The target is a polymerase nucleotidyl transferase domain-containing protein from Hyphomicrobiales.

Target sequence: MTMRPSEALEMHRETIREILSRYPVSNPRVFGSVARGEDTEESDLDILVTPQPSLDYFELFRAQNEVGAAIGHSVDLRLDGEFSPRVLRRIQRDFTAL

Starting nanobody (both chains numbered sequentially): QVQLVESGGGLVQAGGSLRLSCAASGITVSDVIMAWYRQDPGKQRALVARIDVRGTTNYDDSVKGRFTISRDNAKNTVHLQMNSLKPEDTAVYYCNAAVLSEKKLYWGQGTQVTVSS

Structure prediction before any mutation:
Amino acid sequence: MTMRPSEALEMHRETIREILSRYPVSNPRVFGSVARGEDTEESDLDILVTPQPSLDYFELFRAQNEVGAAIGHSVDLRLDGEFSPRVLRRIQRDFTAL
Amino acid sequence: QVQLVESGGGLVQAGGSLRLSCAASGITVSDVIMAWYRQDPGKQRALVARIDVRGTTNYDDSVKGRFTISRDNAKNTVHLQMNSLKPEDTAVYYCNAAVLSEKKLYWGQGTQVTVSS
Repeated sequence: MTMRPSEALEMHRETIREILSRYPVSNPRVFGSVARGEDTEESDLDILVTPQPSLDYFELFRAQNEVGAAIGHSVDLRLDGEFSPRVLRRIQRDFTAL
Repeated sequence: QVQLVESGGGLVQAGGSLRLSCAASGITVSDVIMAWYRQDPGKQRALVARIDVRGTTNYDDSVKGRFTISRDNAKNTVHLQMNSLKPEDTAVYYCNAAVLSEKKLYWGQGTQVTVSS
């Protein structure tokens, strides 16, 4: 079965929330092509999170891989602190809550 | 080519201070999340401190109040001020740059910190 990540998101929303709740991140939000309604079957599911102080990058990648495995799509788990305020404001226009 | 070069390590007595520096080239330290990790003998690398693009800092609980991460954008350098050093702080300290859009971590070669009692 080939799905768009937007369809995988709708199917697995609660599972994604449950997985992320086990990692030191908060405030998950979808951005990128899925949030704009422009995704294709080849698109990543782009998720922005706020790191808790204890998060290290090995945990972040583990969380990303676990979500990707659960939904059957490539997931791009990003941190809000990696973006300048200007860029963050631009992607915020498209946010869809998880 | 991204390069991160650490300096400032050495031998210091417990209670003392050191200031580590990480000179970066091939990236701009204000555009990415920068961090210090350390590798204790026989263990994996562990996060010590992080500073993000917006200037927000985070610290491992074991170093809070003693260590300070900072960024000097003009010199494209990140620092770790280490105060009140303890023997358990003995480790190789690594500068790290995270480019999450590429799913890539860049590492320096490390600088040894040894704290004697």

All structures and binding effects were computed rather than measured.

## Step 1: A98G

A98G was predicted to boost binding and was carried forward. Ala98 in the binder's CDR3 had rested against target Tyr57, which glycine only grazed. Binder Tyr37 lost its packing on that ring, but binder Leu100 gained contact with it and with target Arg78. Removing the methyl group may have let the loop settle differently.

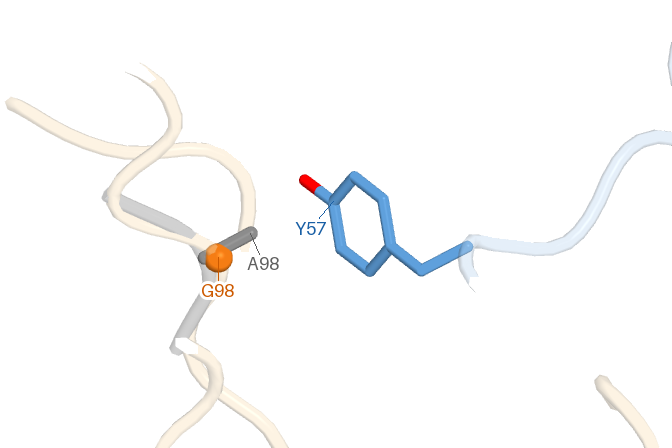
A98G beside target Tyr57, with the old side chain gray, the new one orange and target residues blue. Throughout, dashed lines are the polar contacts of just the one model drawn; the text follows the consensus of the predictions, so the two can differ.

## Step 2: G98V

Predicted affinity fell sharply with G98V. Valine restored packing on target Tyr57, and binder Arg50 also reached the ring, but binder Asn96 and Leu100 lost it. The branched side chain may have disturbed its neighbours' fit.

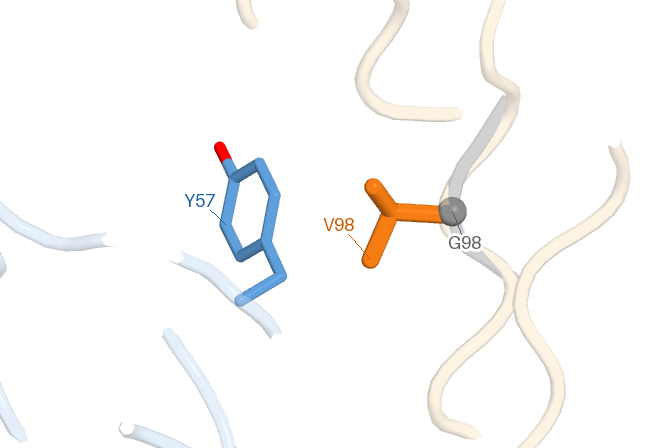
G98V beside target Tyr57.

## Step 3: I33T

I33T made the modelled interaction much weaker. Ile33 in CDR1 had lain against target Leu79, Gly81 and Glu82. The smaller, polar threonine left that patch and hydrogen-bonded to target Tyr57, apparently a poor trade for the lost nonpolar packing.

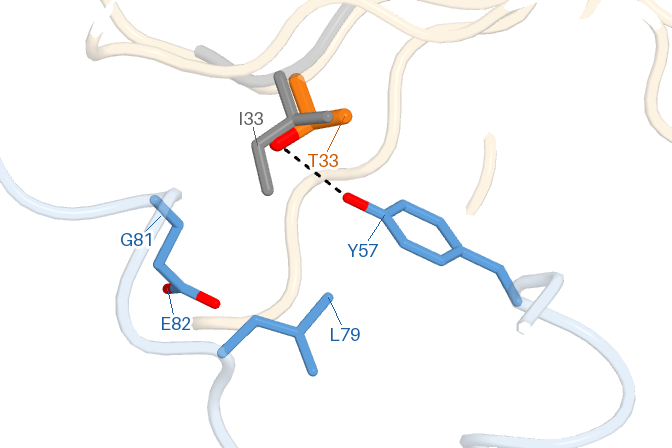
I33T with target Tyr57, Leu79, Gly81 and Glu82.

## Step 4: I33K+L100Y

This pair was far inferior by the score, and no reliable pose emerged. Binder Ile33 and Leu100 had shared target Leu79, with Leu100 also reaching Leu60 and Phe61. A charge or a bulky ring could each have disrupted this hydrophobic cluster.

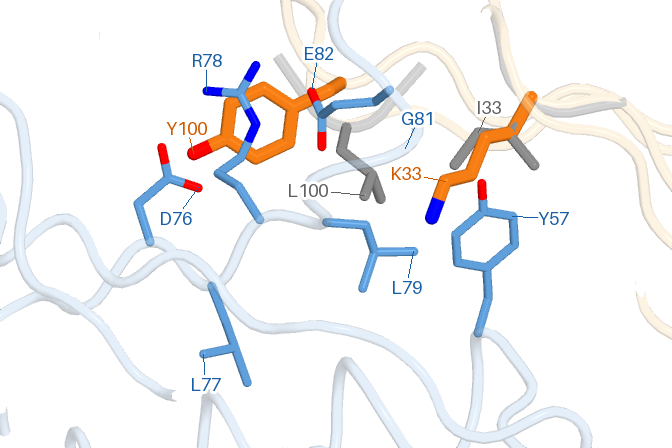
I33K+L100Y laid onto the parent's pose, near target Tyr57, Arg78, Leu79 and Glu82.

## Step 5: G98Y+L100W

G98Y+L100W was predicted to diminish binding greatly. Binder Tyr98 contacted target Tyr57 and Leu79, but Trp100 kept only Arg78 and Glu82, abandoning leucine's hydrophobic partners. Two large rings probably could not fit together here.

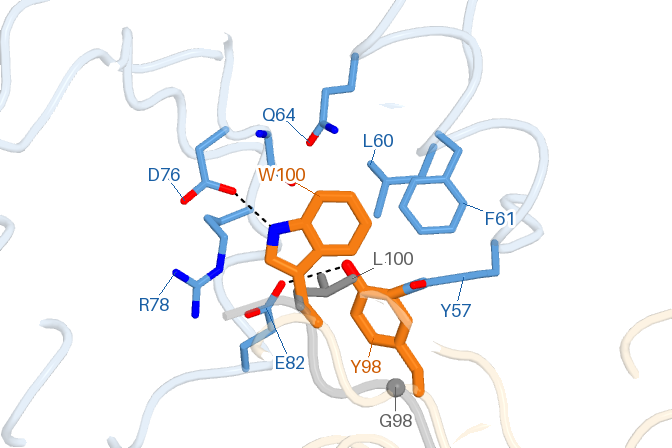
G98Y+L100W with target Tyr57, Leu60, Phe61, Arg78 and Glu82.

## Step 6: R50F

With R50F, predicted affinity dropped steeply and the binder's placement became uncertain. Arg50 in CDR2 had hydrogen-bonded to the backbone of target Gln52 and Leu55. Phenylalanine's side chain cannot donate such bonds, which likely explains the loss.

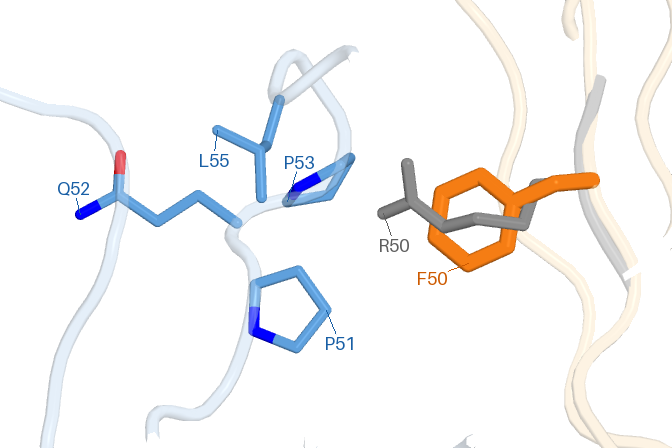
R50F laid onto the parent's pose, near target Pro51, Gln52, Pro53 and Leu55.

## Step 7: D52Y+G98D

The modelled interaction became far weaker with D52Y+G98D, leaving no dependable pose. Binder Asp52 had sat against target Gly81, where tyrosine added bulk, while Asp98 put a charge near target Tyr57. Either could have been responsible.

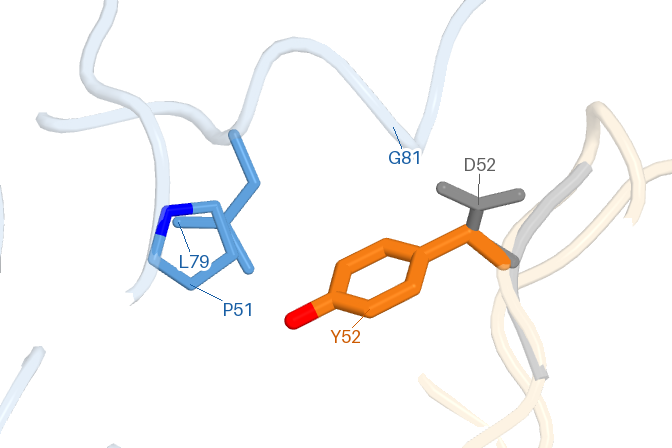
D52Y laid onto the parent's pose, near target Pro51, Leu79 and Gly81.

## Step 8: R54S+L100V

R54S+L100V proved far inferior by the score. Serine in CDR2 gave up Arg54's salt bridge to target Asp80 and its contact with Pro85. In CDR3, the shorter valine no longer reached target Tyr57 or Phe61. Binder Tyr37 also lost its hold on target Asp56 through Phe58, and a new salt bridge between binder Lys103 and target Asp76 did not compensate.

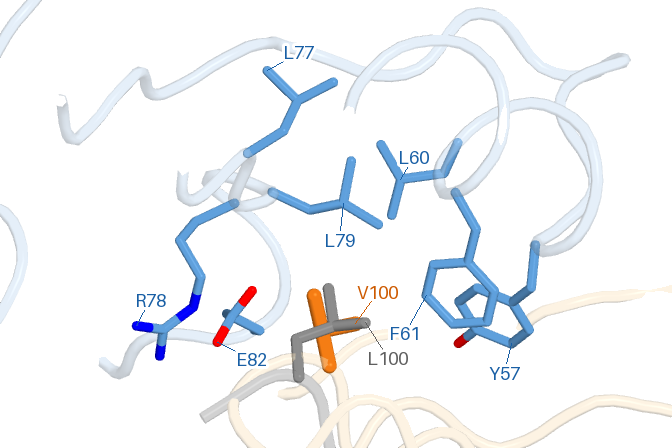
L100V with target Tyr57, Leu60, Phe61 and Leu79.

## Step 9: N58Y+N96L

Predicted affinity fell with N58Y+N96L. Tyr58 in CDR2 kept asparagine's contact with target Pro53 and added Ser54, while Leu96 in CDR3 still touched target Tyr57. Binder Arg50 swapped a backbone partner, target Gln52 for Pro53, and binder Arg54 lost target Pro85. These mixed changes gave no clear explanation.

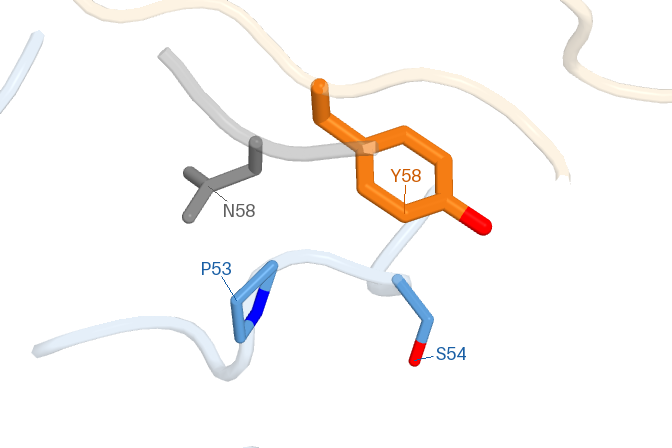
N58Y with target Pro53 and Ser54.

## Step 10: D52Y+L105I

D52Y+L105I was predicted to diminish binding. Binder Tyr52 added target Pro51 to the Gly81 contact, and Ile105 in CDR3 added target Phe58 to Tyr57 and Phe61. However, binder Ile33 came away from target Leu79 and Gly81, a loss that may have outweighed those gains.

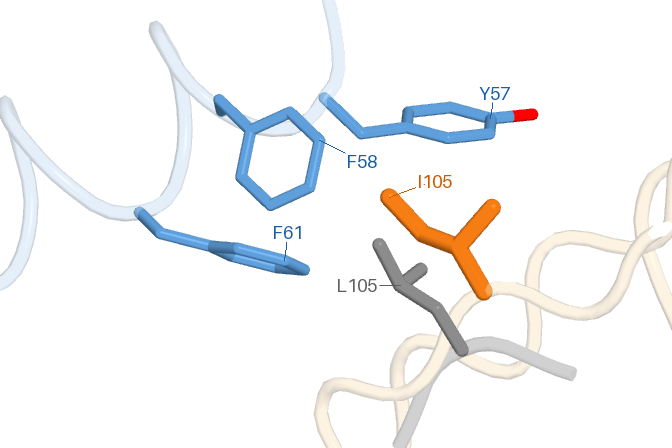
L105I with target Tyr57, Phe58 and Phe61.

## Step 11: S101A+L105I

The modelled interaction got weaker with S101A+L105I. Binder Ala101, like serine, only skimmed target Arg78 and Glu82, and Ile105 kept leucine's partners, target Tyr57 and Phe61. Binder Tyr37 lost target Phe58, and binder Leu100 lost target Arg78. Both setbacks with Ile105 hinted that leucine's shape fits better, though it was never replaced alone.

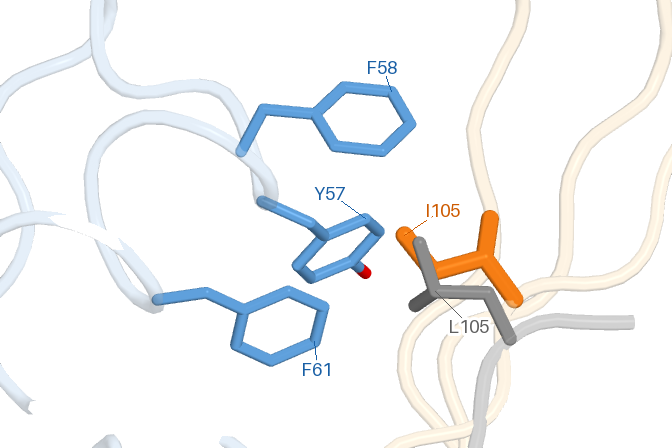
L105I with target Tyr57, Phe58 and Phe61.

## Step 12: Y59S+G98P

Y59S+G98P was superior by the score and became the parent sequence. Position 59 in CDR2 had no persistent target contact before or after. Binder Pro98 packed against target Tyr57, which glycine had only brushed. Binder Tyr37 regained that ring and hydrogen-bonded to target Asp56, while binder Arg50 added a bond to the target Pro53 backbone.

Binder Asn96 and Leu100 lost target Tyr57, just as with Val98, so that loss alone could not explain valine's result. Proline's compact ring may fit better or steady CDR3, but its effect was not separated from that of Y59S.

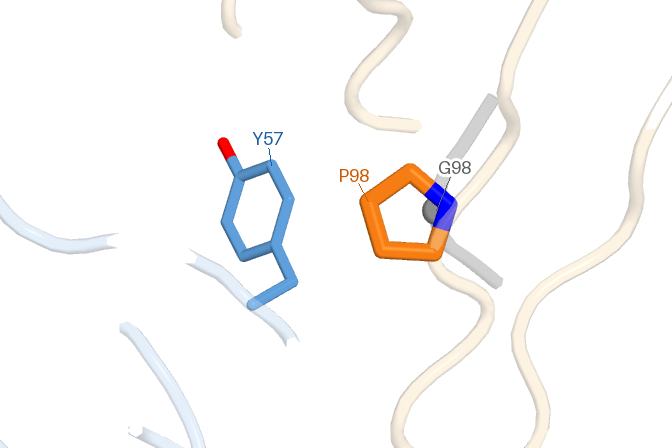
G98P beside target Tyr57.

## Step 13: R50Y+S101Y

Predicted affinity plunged with R50Y+S101Y. Binder Tyr50 made only glancing contacts, forfeiting arginine's bonds to the backbone of target Gln52, Pro53 and Leu55. Tyr101 remained as peripheral as serine, and binder Lys103 lost its links to target Asp44 and Val75. Given step 6, losing Arg50 was the likelier cause.

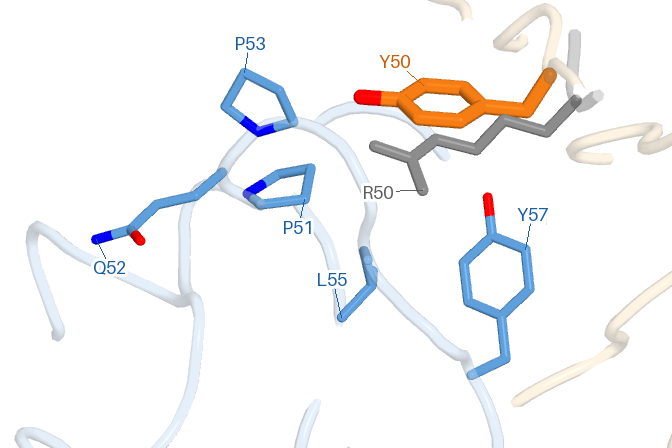
R50Y with target Pro51, Gln52, Pro53, Leu55 and Tyr57.

## Step 14: L100E

L100E was predicted to diminish binding severely. Binder Glu100 formed a salt bridge with target Arg78 but sat near the like charges of Asp76 and Glu82, and it lost leucine's packing on Leu60, Phe61 and Leu79. The ion pair apparently could not offset repulsion and lost hydrophobic contact.

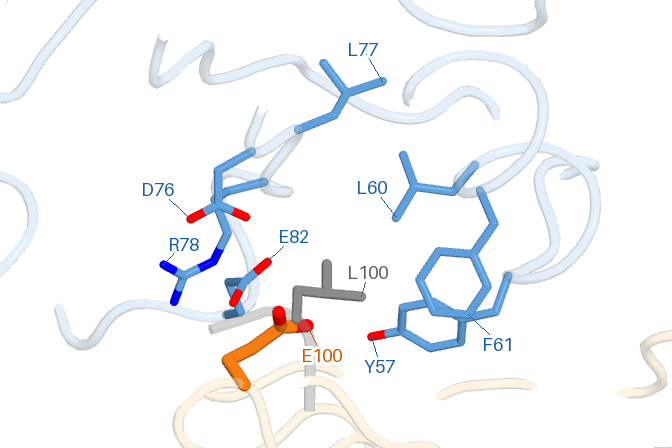
L100E with target Leu60, Phe61, Asp76, Arg78 and Glu82.

## Step 15: R54Y+L105R

R54Y+L105R left the modelled interaction much weaker, with no trustworthy pose. Binder Arg54 had leaned on target Pro85, and binder Leu105 on target Phe58 and Phe61. Putting a charge against those rings was plausibly costly, though Tyr54 may also have contributed.

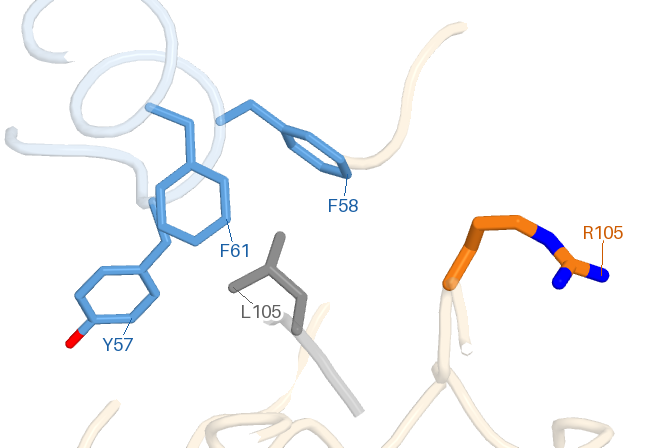
L105R laid onto the parent's pose, near target Tyr57, Phe58 and Phe61.

## Step 16: D31P+V53T

D31P+V53T was far inferior by the score and could not be placed reliably. Asp31 in CDR1 had hardly met target Glu82, whereas Val53 in CDR2 had packed along Glu82, Phe83 and Ser84 and shared a backbone hydrogen bond with Gly81. Threonine's polarity may have spoiled that fit, or proline may have distorted CDR1.

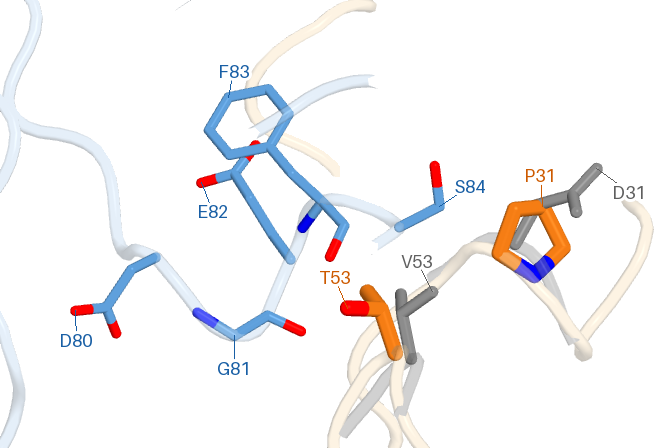
D31P+V53T laid onto the parent's pose, near target Asp80 through Ser84.

## Step 17: V53N+K103Y

Predicted affinity fell a long way with V53N+K103Y, and the pose was again unresolved. Asparagine made binder position 53 polar. Tyrosine removed the charge of Lys103 in CDR3, which had paired with target Asp44 and hydrogen-bonded to Ser74 and the Val75 backbone. Either loss could have mattered.

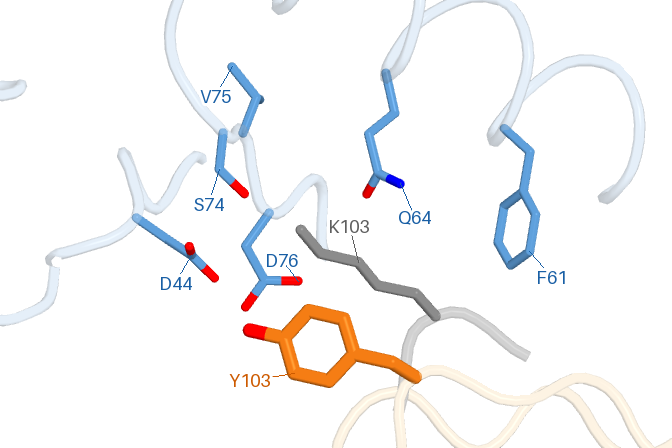
K103Y laid onto the parent's pose, near target Asp44, Ser74, Val75 and Asp76.

## What this target wants

The best design came from step 12 and carried Y59S+A98P relative to the start. It was far superior to the starting nanobody by the score, with a confidently modelled interface.

Final sequence: QVQLVESGGGLVQAGGSLRLSCAASGITVSDVIMAWYRQDPGKQRALVARIDVRGTTNSDDSVKGRFTISRDNAKNTVHLQMNSLKPEDTAVYYCNAPVLSEKKLYWGQGTQVTVSS

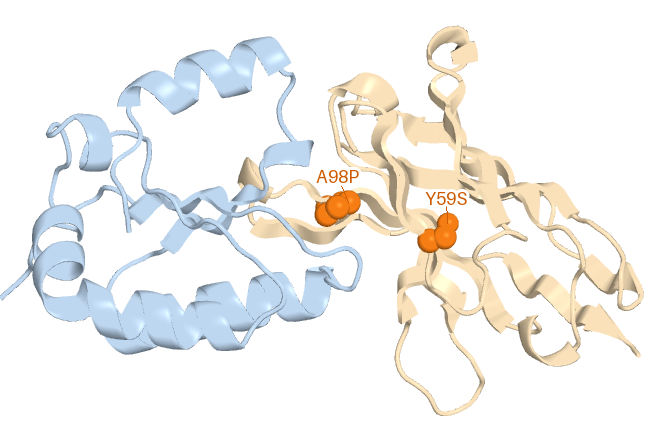
The final complex, with the target pale blue, the binder pale orange and side chains differing from the start as orange spheres.

The predictions favor aliphatic side chains on the target's hydrophobic face: binder Ile33 against Leu79, Leu100 against Leu60, Phe61 and Leu79, and Leu105 against Phe58 and Phe61. Binder framework residues Tyr37 and Trp107, never varied, also cover target Phe58. Beside target Tyr57, binder position 98 did best as proline, paired with Ser59, while glycine beat alanine and valine.

Around that core, the predictions favor binder Arg50 for hydrogen bonds to the target's loop backbone. Evidence from paired replacements also supports keeping nonpolar Val53 along target Gly81 through Ser84, and positively charged Lys103 near target Asp44.

They argue against aromatic rings at binder position 50, polar or charged residues at 33 and 100, and valine at 98. Every variant that introduced an aromatic ring had lower predicted affinity, and a new hydrogen bond or salt bridge did not make up for lost hydrophobic packing.